A nanobody against a Chlamydiota nucleotidyl transferase domain

The surface this nanobody covers is a stretch of strands and loops flanked by helices, with both hydrophobic and charged side chains exposed. It belongs to a polymerase nucleotidyl transferase domain-containing protein from Chlamydiota. Every structure and binding outcome here is computed rather than measured.

Target sequence: MLLKSASKILKQHKEELAEQGGRSLAIFGSVARNESTSKSDVDILIDFDSKRGVFAFVGLKSYLENLLDCNIDLVTKDALHPALKSKILCEAENVF

Starting nanobody: EVQLVESGGGLVQAGGSLRLSCVASGITSIRGEIAWYRQPPGNERDWVATILGSYTAYADSVKGRFTVSRDNAKNTLYLQMNSLEPEDTATYYCWDGNFRIWGQGTLVTVSS

Backbone model:
Amino acid sequence: MLLKSASKILKQHKEELAEQGGRSLAIFGSVARNESTSKSDVDILIDFDSKRGVFAFVGLKSYLENLLDCNIDLVTKDALHPALKSKILCEAENVF
Amino acid sequence: EVQLVESGGGLVQAGGSLRLSCVASGITSIRGEIAWYRQPPGNERDWVATILGSYTAYADSVKGRFTVSRDNAKNTLYLQMNSLEPEDTATYYCWDGNFRIWGQGTLVTVSS
């Protein structure tokens, strides 16, 4: 999945993602570096309303996997371990 | 119910190796951010390693000796521990950062 393609699809569905608790979203990893293959996961950093709980988070991950037709590594900003945080935030491409 | 189950611990001599496994079950996937922690006897739980996608990070005390990896098809996280030292003796735990859940732990004892 190319960064431009993923970003376009996600932007087109911004309101539905917001209804599911996704307040903002960025792409990182190989897709953000333009190094992805057809088998690459899409790594997504999300600002998610944690009050919605674990089932809502899994549901959003499944929605994103269906929407992009690929595997998703979904992580919230506050779940990032400090050892990874600066590299991931430096590399992340905001989508909305 | 979301569960993480560690295995592979045991007794090993200094300089030896072990491979730990963490299997996720329930609605949790080993995708996302998963980590290894360890709790030495009588001490607090310390961070060991983290994996998120292609990203890995290690505590300074284990760099070059431990390798974290995952097998998404088996929903399993691994910790390969080489050049073990007595100071590595601990109960090792798997941690899911998104769901904030711990496994039950697996004991590693490194004898001198």

Numbering is sequential along each chain, not by an antibody scheme. At the start, the binder's CDR2 lies against the target's Phe28, Val75, Leu84 and Ile88, CDR3 meets the target helix bearing Val54 and Phe57, and CDR1 stretches from that helix past Asp73 to His81.

In trial 1, Glu33Gln with Phe99Leu appears to leave the modelled binder better at binding the target. The binder's Gln33 stays against the target's Leu80 and His81, adds Val75, and shifts a backbone hydrogen bond from Leu80 to Ala79. Its Leu99 keeps the target's Val54 and Phe57 but gives up Val58. An amide can donate hydrogen bonds as well as accept them, which may suit this backbone, though neither replacement is isolated. This becomes the running best.

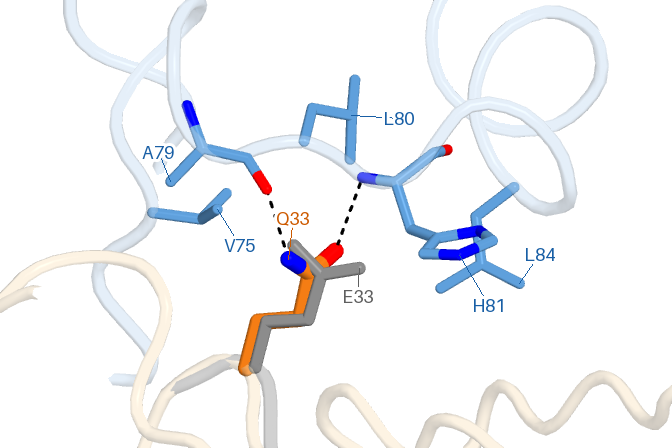
Glu33Gln, old side chain gray and new orange, with the target's Val75, Ala79, Leu80 and His81 in blue. Only one of the repeated predictions is pictured each time, with dashes for its possible hydrogen bonds; only those that persist from model to model count as bonds in the text.

Scoring trial 2, Leu52Phe with Gly97Pro, suggests much poorer predicted binding. The binder's Phe52 loses the target's Leu84 and Ile88 and meets Asp73, while its Pro97 presses closer to the target's Ala79. The aromatic ring may fit the hydrophobic patch badly, or proline may strain CDR3. Neither is kept.

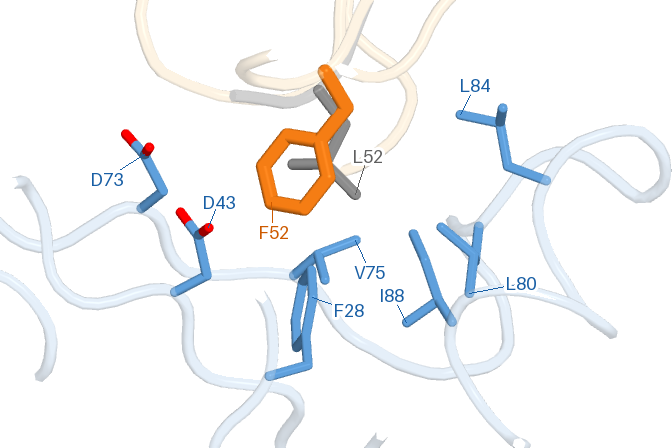
Leu52Phe among the target's Phe28, Asp73, Val75, Leu84 and Ile88.

For trial 3, Thr50His with Gly53Tyr, predicted binding goes down sharply. Both binder positions only grazed the target before; now histidine leans on the target's His81 and Leu84, and tyrosine on its Asp43. Meanwhile CDR1 loses its hydrogen bonds to the target's Lys61. I suspect the added bulk unsettles the fit, and the pair is dropped.

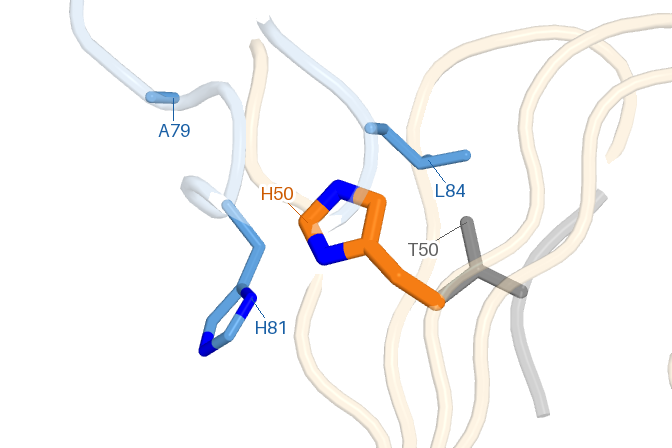
Thr50His beside the target's Ala79, His81 and Leu84.

In trial 4, Leu52Ile, Gly53Ser and Gly97Ala appear to make the binder better at binding in the model. Isoleucine keeps leucine's contacts with the target's Phe28, Val75, Leu84 and Ile88. Serine touches the target's Phe28 and hydrogen-bonds to its Asp43, whereas alanine, like glycine, only brushes its Ala79. A small hydroxyl beside a carboxylate is a plausible gain, but the credit belongs to the set, which joins the running best.

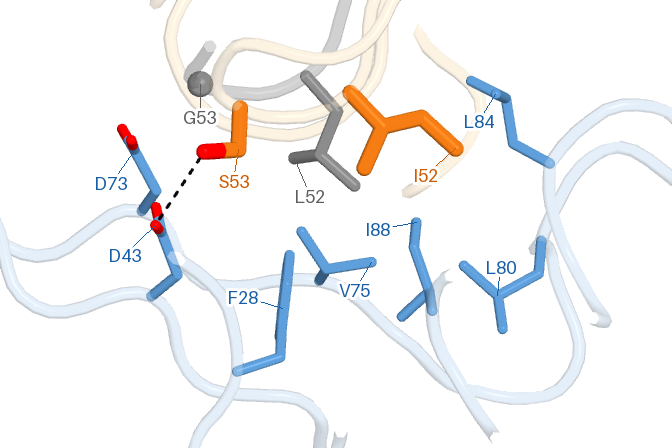
Leu52Ile and Gly53Ser with the target's Phe28, Asp43, Val75, Leu84 and Ile88.

The prediction for trial 5, Gln33Val with Ala57Leu, suggests poorer binding. Valine retains the target's Val75 and Ala79 but cannot make glutamine's hydrogen bond to the Thr76 backbone. Leucine extends from the target's Leu84 to His81 and Ala83, where it may crowd the binder's Trp47, which loses its bond to His81. The running best stands.

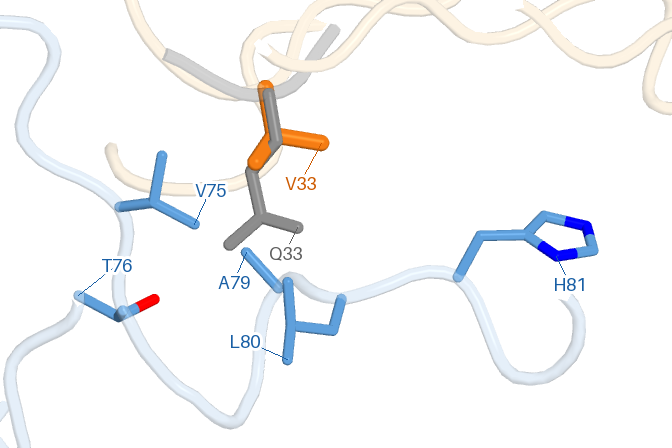
Gln33Val near the target's Val75, Thr76 and Ala79.

With Arg31Thr and Gln33Asn in trial 6, predicted binding stays about put. Threonine trades arginine's salt bridges to the target's Asp41 and Asp73 for contact with Phe57. The shorter asparagine leaves the target's Val75 and Thr76 but bonds to its Ala79 backbone. Those salt bridges may be worth little, unless something compensates. Neither replacement is carried forward.

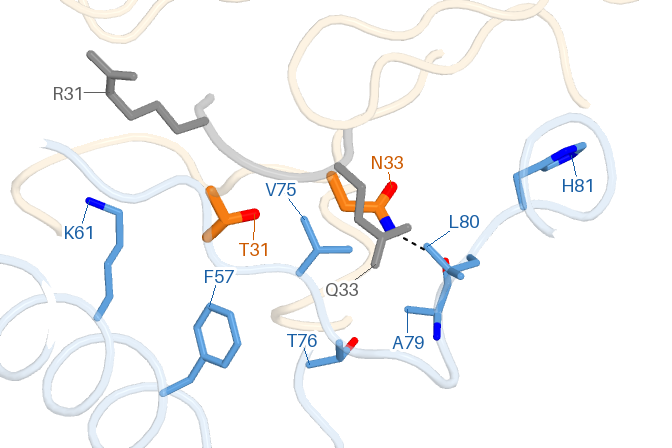
Gln33Asn and Arg31Thr with the target's Phe57, Val75, Thr76 and Ala79.

In trial 7, Ile27Thr, Gly32Arg and Arg100Glu appear to leave the modelled binder worse at binding. Threonine loses isoleucine's contacts with the target's Phe55 and Val58, and the new arginine merely skims the surface, as glycine did. Glutamate removes the salt bridge to the target's Asp78. Lost hydrophobic contact and reversed charge could each contribute, and the set is discarded.

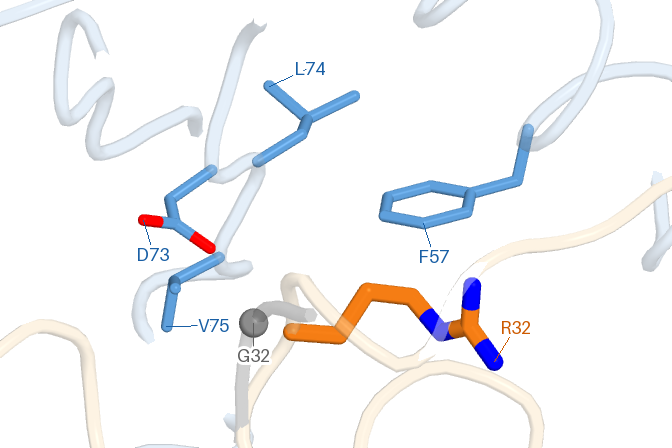
Gly32Arg near the target's Phe57, Asp73 and Leu74.

Scoring trial 8, Ile52Met with Leu99Asn, points to far poorer predicted binding. Methionine retains isoleucine's partners and adds the target's Leu80, but asparagine gives up its Phe57. A polar amide on that hydrophobic helix face seems the likelier cost, although methionine's flexibility may matter too. The running best is unchanged.

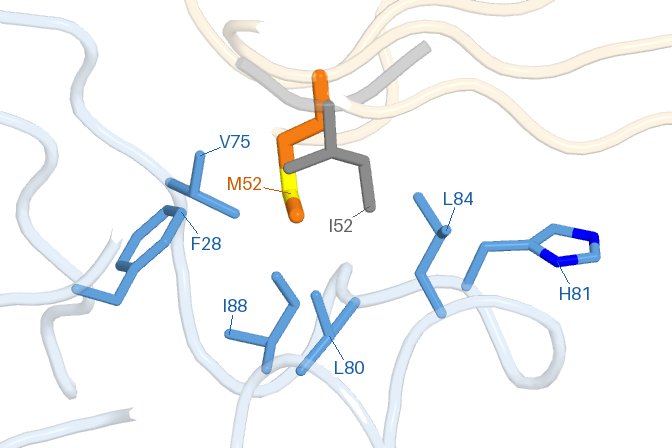
Ile52Met among the target's Phe28, Val75, Leu80, Leu84 and Ile88.

For trial 9, Arg31Tyr, Ser53His and Asn98Phe, computed binding falls steeply. Tyrosine leaves the target's aspartates for Val54, Phe57 and Val58, and histidine bonds to its Asp73 instead of Asp43. Phenylalanine gains the target's Phe48 and Val54 but forfeits asparagine's hydrogen bonds to Leu74 and Thr76. The extra hydrophobic contact apparently fails to repay the polar losses, and nothing is kept.

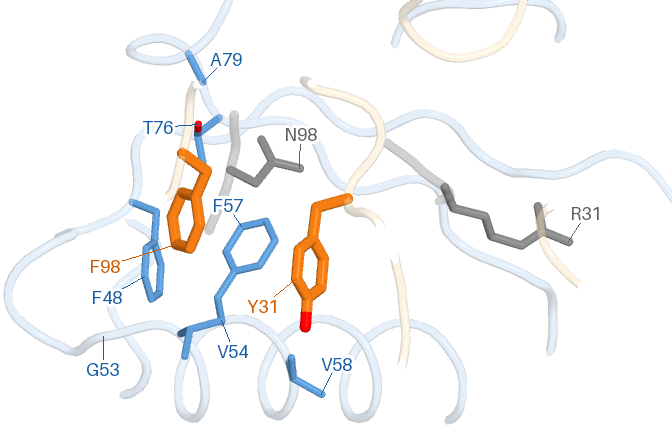
Asn98Phe and Arg31Tyr with the target's Phe48, Val54, Phe57, Val58 and Thr76.

In trial 10, Ile52Asn with Ala97Met appears to make the modelled binder far worse at binding. Asparagine hardly reaches the target's Phe28, Leu84 and Ile88, where isoleucine sat closely, while methionine gains contact with its Ala79 and His81. Leaving the hydrophobic patch poorly filled is the probable penalty. Both are set aside.

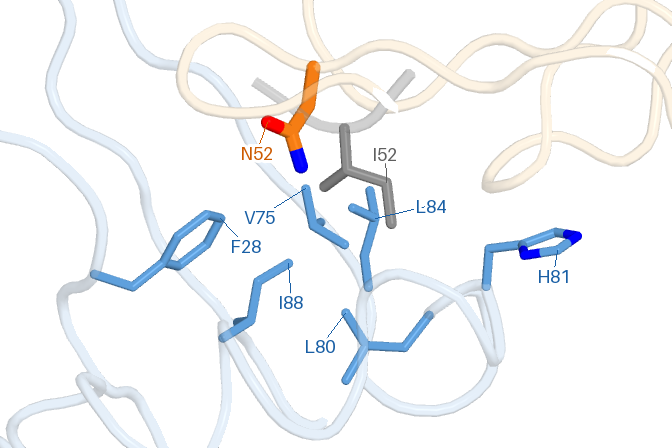
Ile52Asn facing the target's Phe28, Val75, Leu84 and Ile88.

The calculation for trial 11, Thr50Lys with Leu99Tyr, suggests much weaker binding. Lysine touches the target's His81 as threonine did, and tyrosine adds its Val58 to Val54 and Phe57. Those contacts do not explain the drop, though the binder's Trp47 loses its bond to the target's His81 and its contact with Ala83. The running best holds.

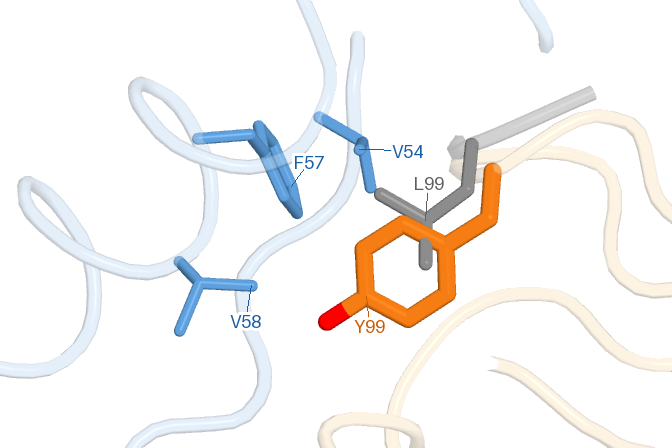
Leu99Tyr against the target's Val54, Phe57 and Val58.

With Gln33Phe and Thr50Asp in trial 12, predicted binding goes down a long way. Phenylalanine lies along the target's Ala79, Leu80 and His81, without glutamine's Val75 contact or Thr76 backbone bond. Aspartate still touches the target's His81, but the binder's Trp47 loses its bond there. Missing hydrogen bonds and a partly buried charge could both hurt; neither replacement survives.

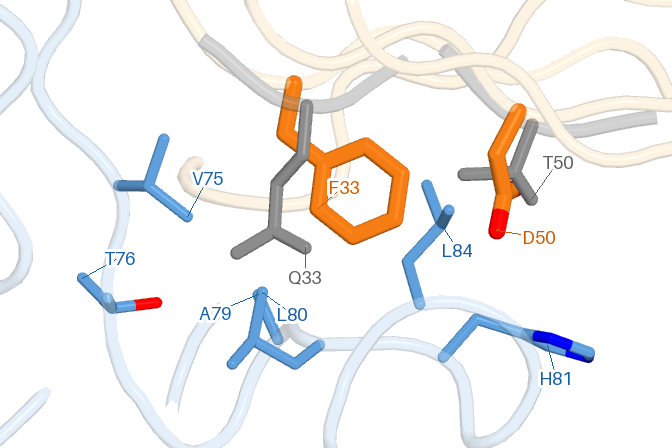
Gln33Phe and Thr50Asp with the target's Thr76, Ala79, Leu80 and His81.

In trial 13, Gln33Leu, Tyr55Trp and Leu99Val appear to leave binding worse in the model. Leucine loses the bond to the target's Thr76 backbone. Tryptophan keeps tyrosine's bond to the target's Glu91 but loses Arg33 and Phe28, while valine keeps the same helix partners. The lost hydrogen bonds are my main suspects, and the set is not retained.

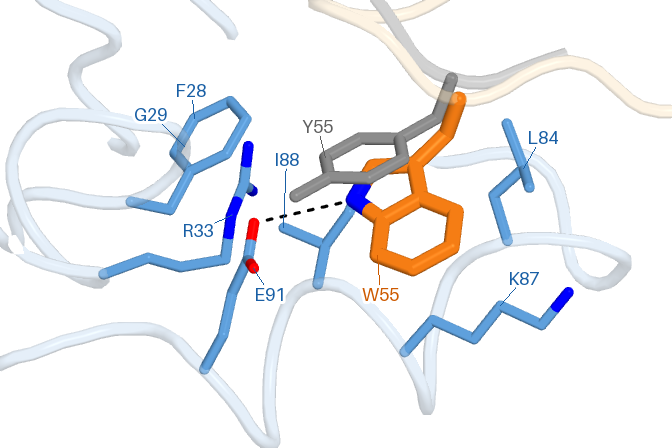
Tyr55Trp among the target's Phe28, Arg33, Lys87, Ile88 and Glu91.

Scoring trial 14, Arg31Glu with Asn98Trp, suggests poorer predicted binding. Glutamate swaps arginine's salt bridges for a pairing with the target's Lys61, but sits near the like charge of Asp73. Tryptophan spreads over the target's Phe48, Val54 and Phe57 without asparagine's hydrogen bonds. Repulsion and unsatisfied polar groups may both contribute, and the pair is dropped.

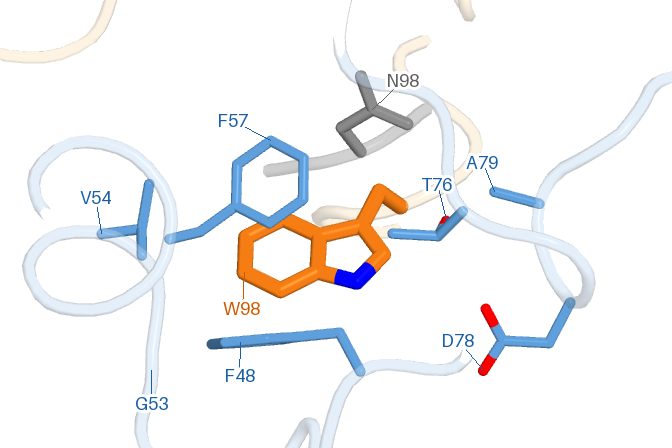
Asn98Trp beside the target's Phe48, Val54, Phe57 and Thr76.

For trial 15, Ile27Pro with Ile52Leu, expected binding goes down. Proline loses the target's Phe55 and only grazes Val58, whereas leucine meets the same target residues as isoleucine. That points tentatively to proline, perhaps through the shape of CDR1, since the binder's Gln33 also slips off the target's Val75 and Ala79. The running best keeps both isoleucines.

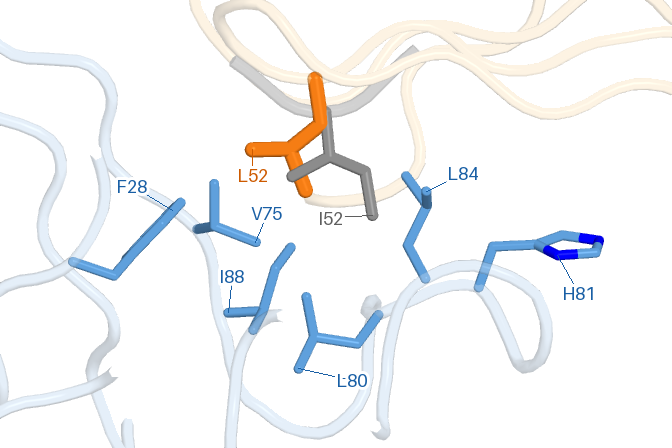
Ile52Leu among the target's Phe28, Val75, Leu84 and Ile88.

In trial 16, Arg31Asn, Tyr55Trp and Leu99Phe appear to make the modelled binder worse at binding. Asparagine touches the target's Asp73 without salt bridges, phenylalanine keeps leucine's partners, and tryptophan again loses the target's Arg33 and Phe28. The parallel with trial 13 suggests that tyrosine's hydroxyl suits this spot, though it is not tested alone. None is adopted.

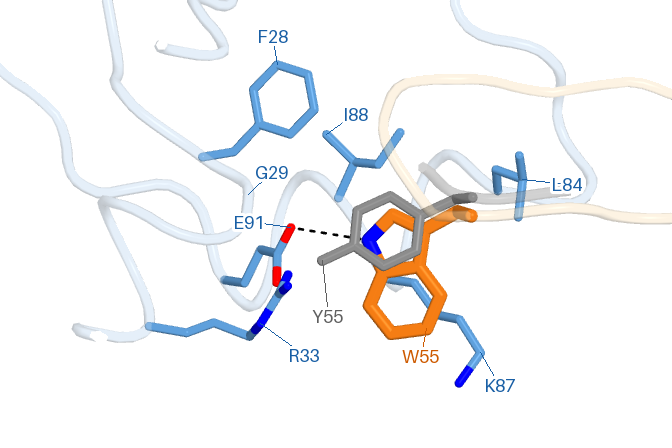
Tyr55Trp with the target's Phe28, Arg33, Leu84 and Glu91.

The prediction for trial 17, Thr50Gln, Ser53Lys and Arg100Asn, suggests weaker binding. Lysine replaces serine's hydrogen bond with salt bridges to the target's Asp41, Asp43 and Asp73, but asparagine loses the bridge to its Asp78. Glutamine moves from the target's His81 to Ala79 and Leu84, and the binder's Trp47 loses its His81 bond. The new charge pairs seemingly cannot offset all this, so the running best stays.

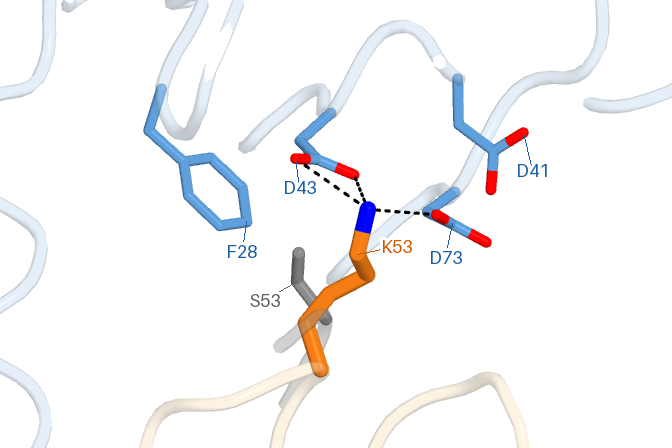
Ser53Lys near the target's Phe28, Asp41, Asp43 and Asp73.

With Tyr55Val and Asn98His in trial 18, computed binding declines. Valine keeps the target's Leu84, Lys87 and Ile88 but loses Phe28 and the bonds to Arg33 and Glu91. Histidine still bonds to the target's Thr76 backbone, but no longer to its side chain or to Leu74. Either loss of polar pairing could account for the result, and neither replacement is kept.

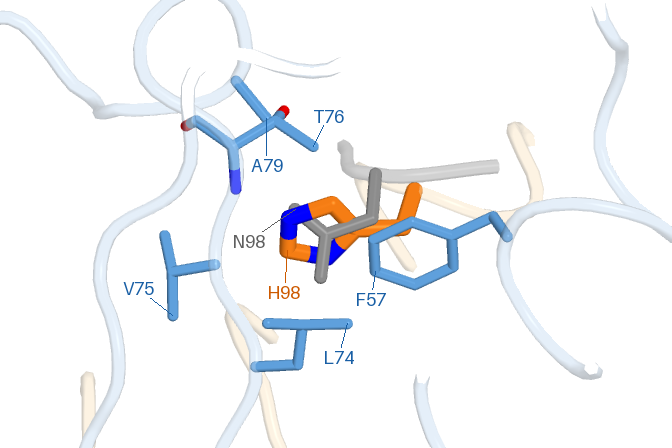
Asn98His beside the target's Phe57, Leu74, Val75 and Thr76.

In trial 19, Arg31Ser with Gly32Ala appears to leave the modelled binder better at binding. Serine gives up the salt bridges to the target's Asp41 and Asp73 and finds no lasting partner, while alanine settles against Asp73, which glycine only skimmed. The binder's Ser29 and Gln33 gain hydrogen bonds to the target's Lys61 and Thr76 respectively, although the binder's Ile27 leaves the helix. Alanine may steady a rearranged CDR1, but the effects cannot be separated. Both enter the running best.

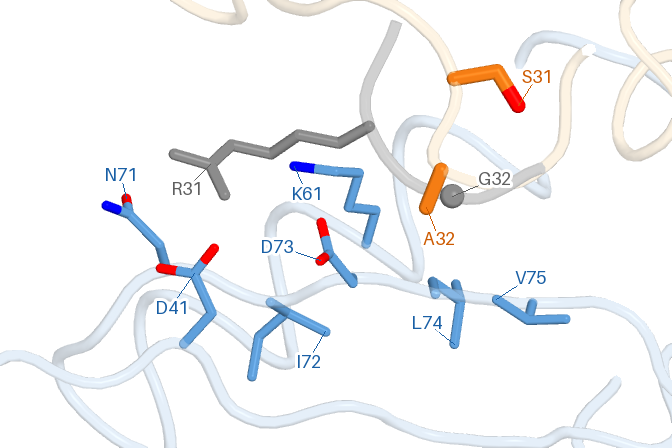
Arg31Ser and Gly32Ala with the target's Asp41, Lys61, Asn71 and Asp73.

The overall best carries Arg31Ser, Gly32Ala, Glu33Gln, Leu52Ile, Gly53Ser, Gly97Ala and Phe99Leu. It is predicted to bind far better than the start, with a confidently modelled interface.

Final sequence: EVQLVESGGGLVQAGGSLRLSCVASGITSISAQIAWYRQPPGNERDWVATIISSYTAYADSVKGRFTVSRDNAKNTLYLQMNSLEPEDTATYYCWDANLRIWGQGTLVTVSS

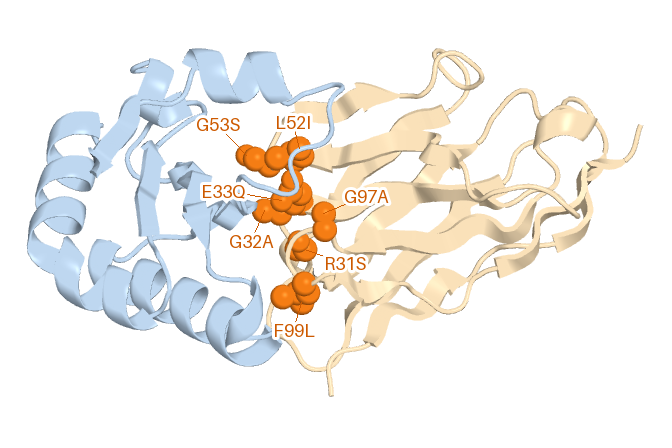
The final complex, target pale blue and binder pale orange, with side chains that differ from the start as orange spheres.

Because the replacements came in groups, preferences at single positions remain inferences. In the binder's CDR2, the predictions favor a branched aliphatic residue at 52 for the target's Val75, Leu84 and Ile88, a small hydroxyl at 53 for its Asp43 and Asp73, and tyrosine at 55 for its Arg33 and Glu91. They favor amides at binder positions 33 and 98, bonding to the target's backbone around Thr76, leucine at 99 against its Val54 and Phe57, and arginine at 100 opposite its Asp78. Small residues suit binder positions 31 and 32, and the binder's Thr50 and Trp47 are best left beside the target's His81.

The predictions argue against bulk or charge at binder position 50, large side chains at 53, aromatic or polar residues at 52, polar ones at 99, and trading the hydrogen bonds at 33, 55 or 98 for more hydrophobic surface.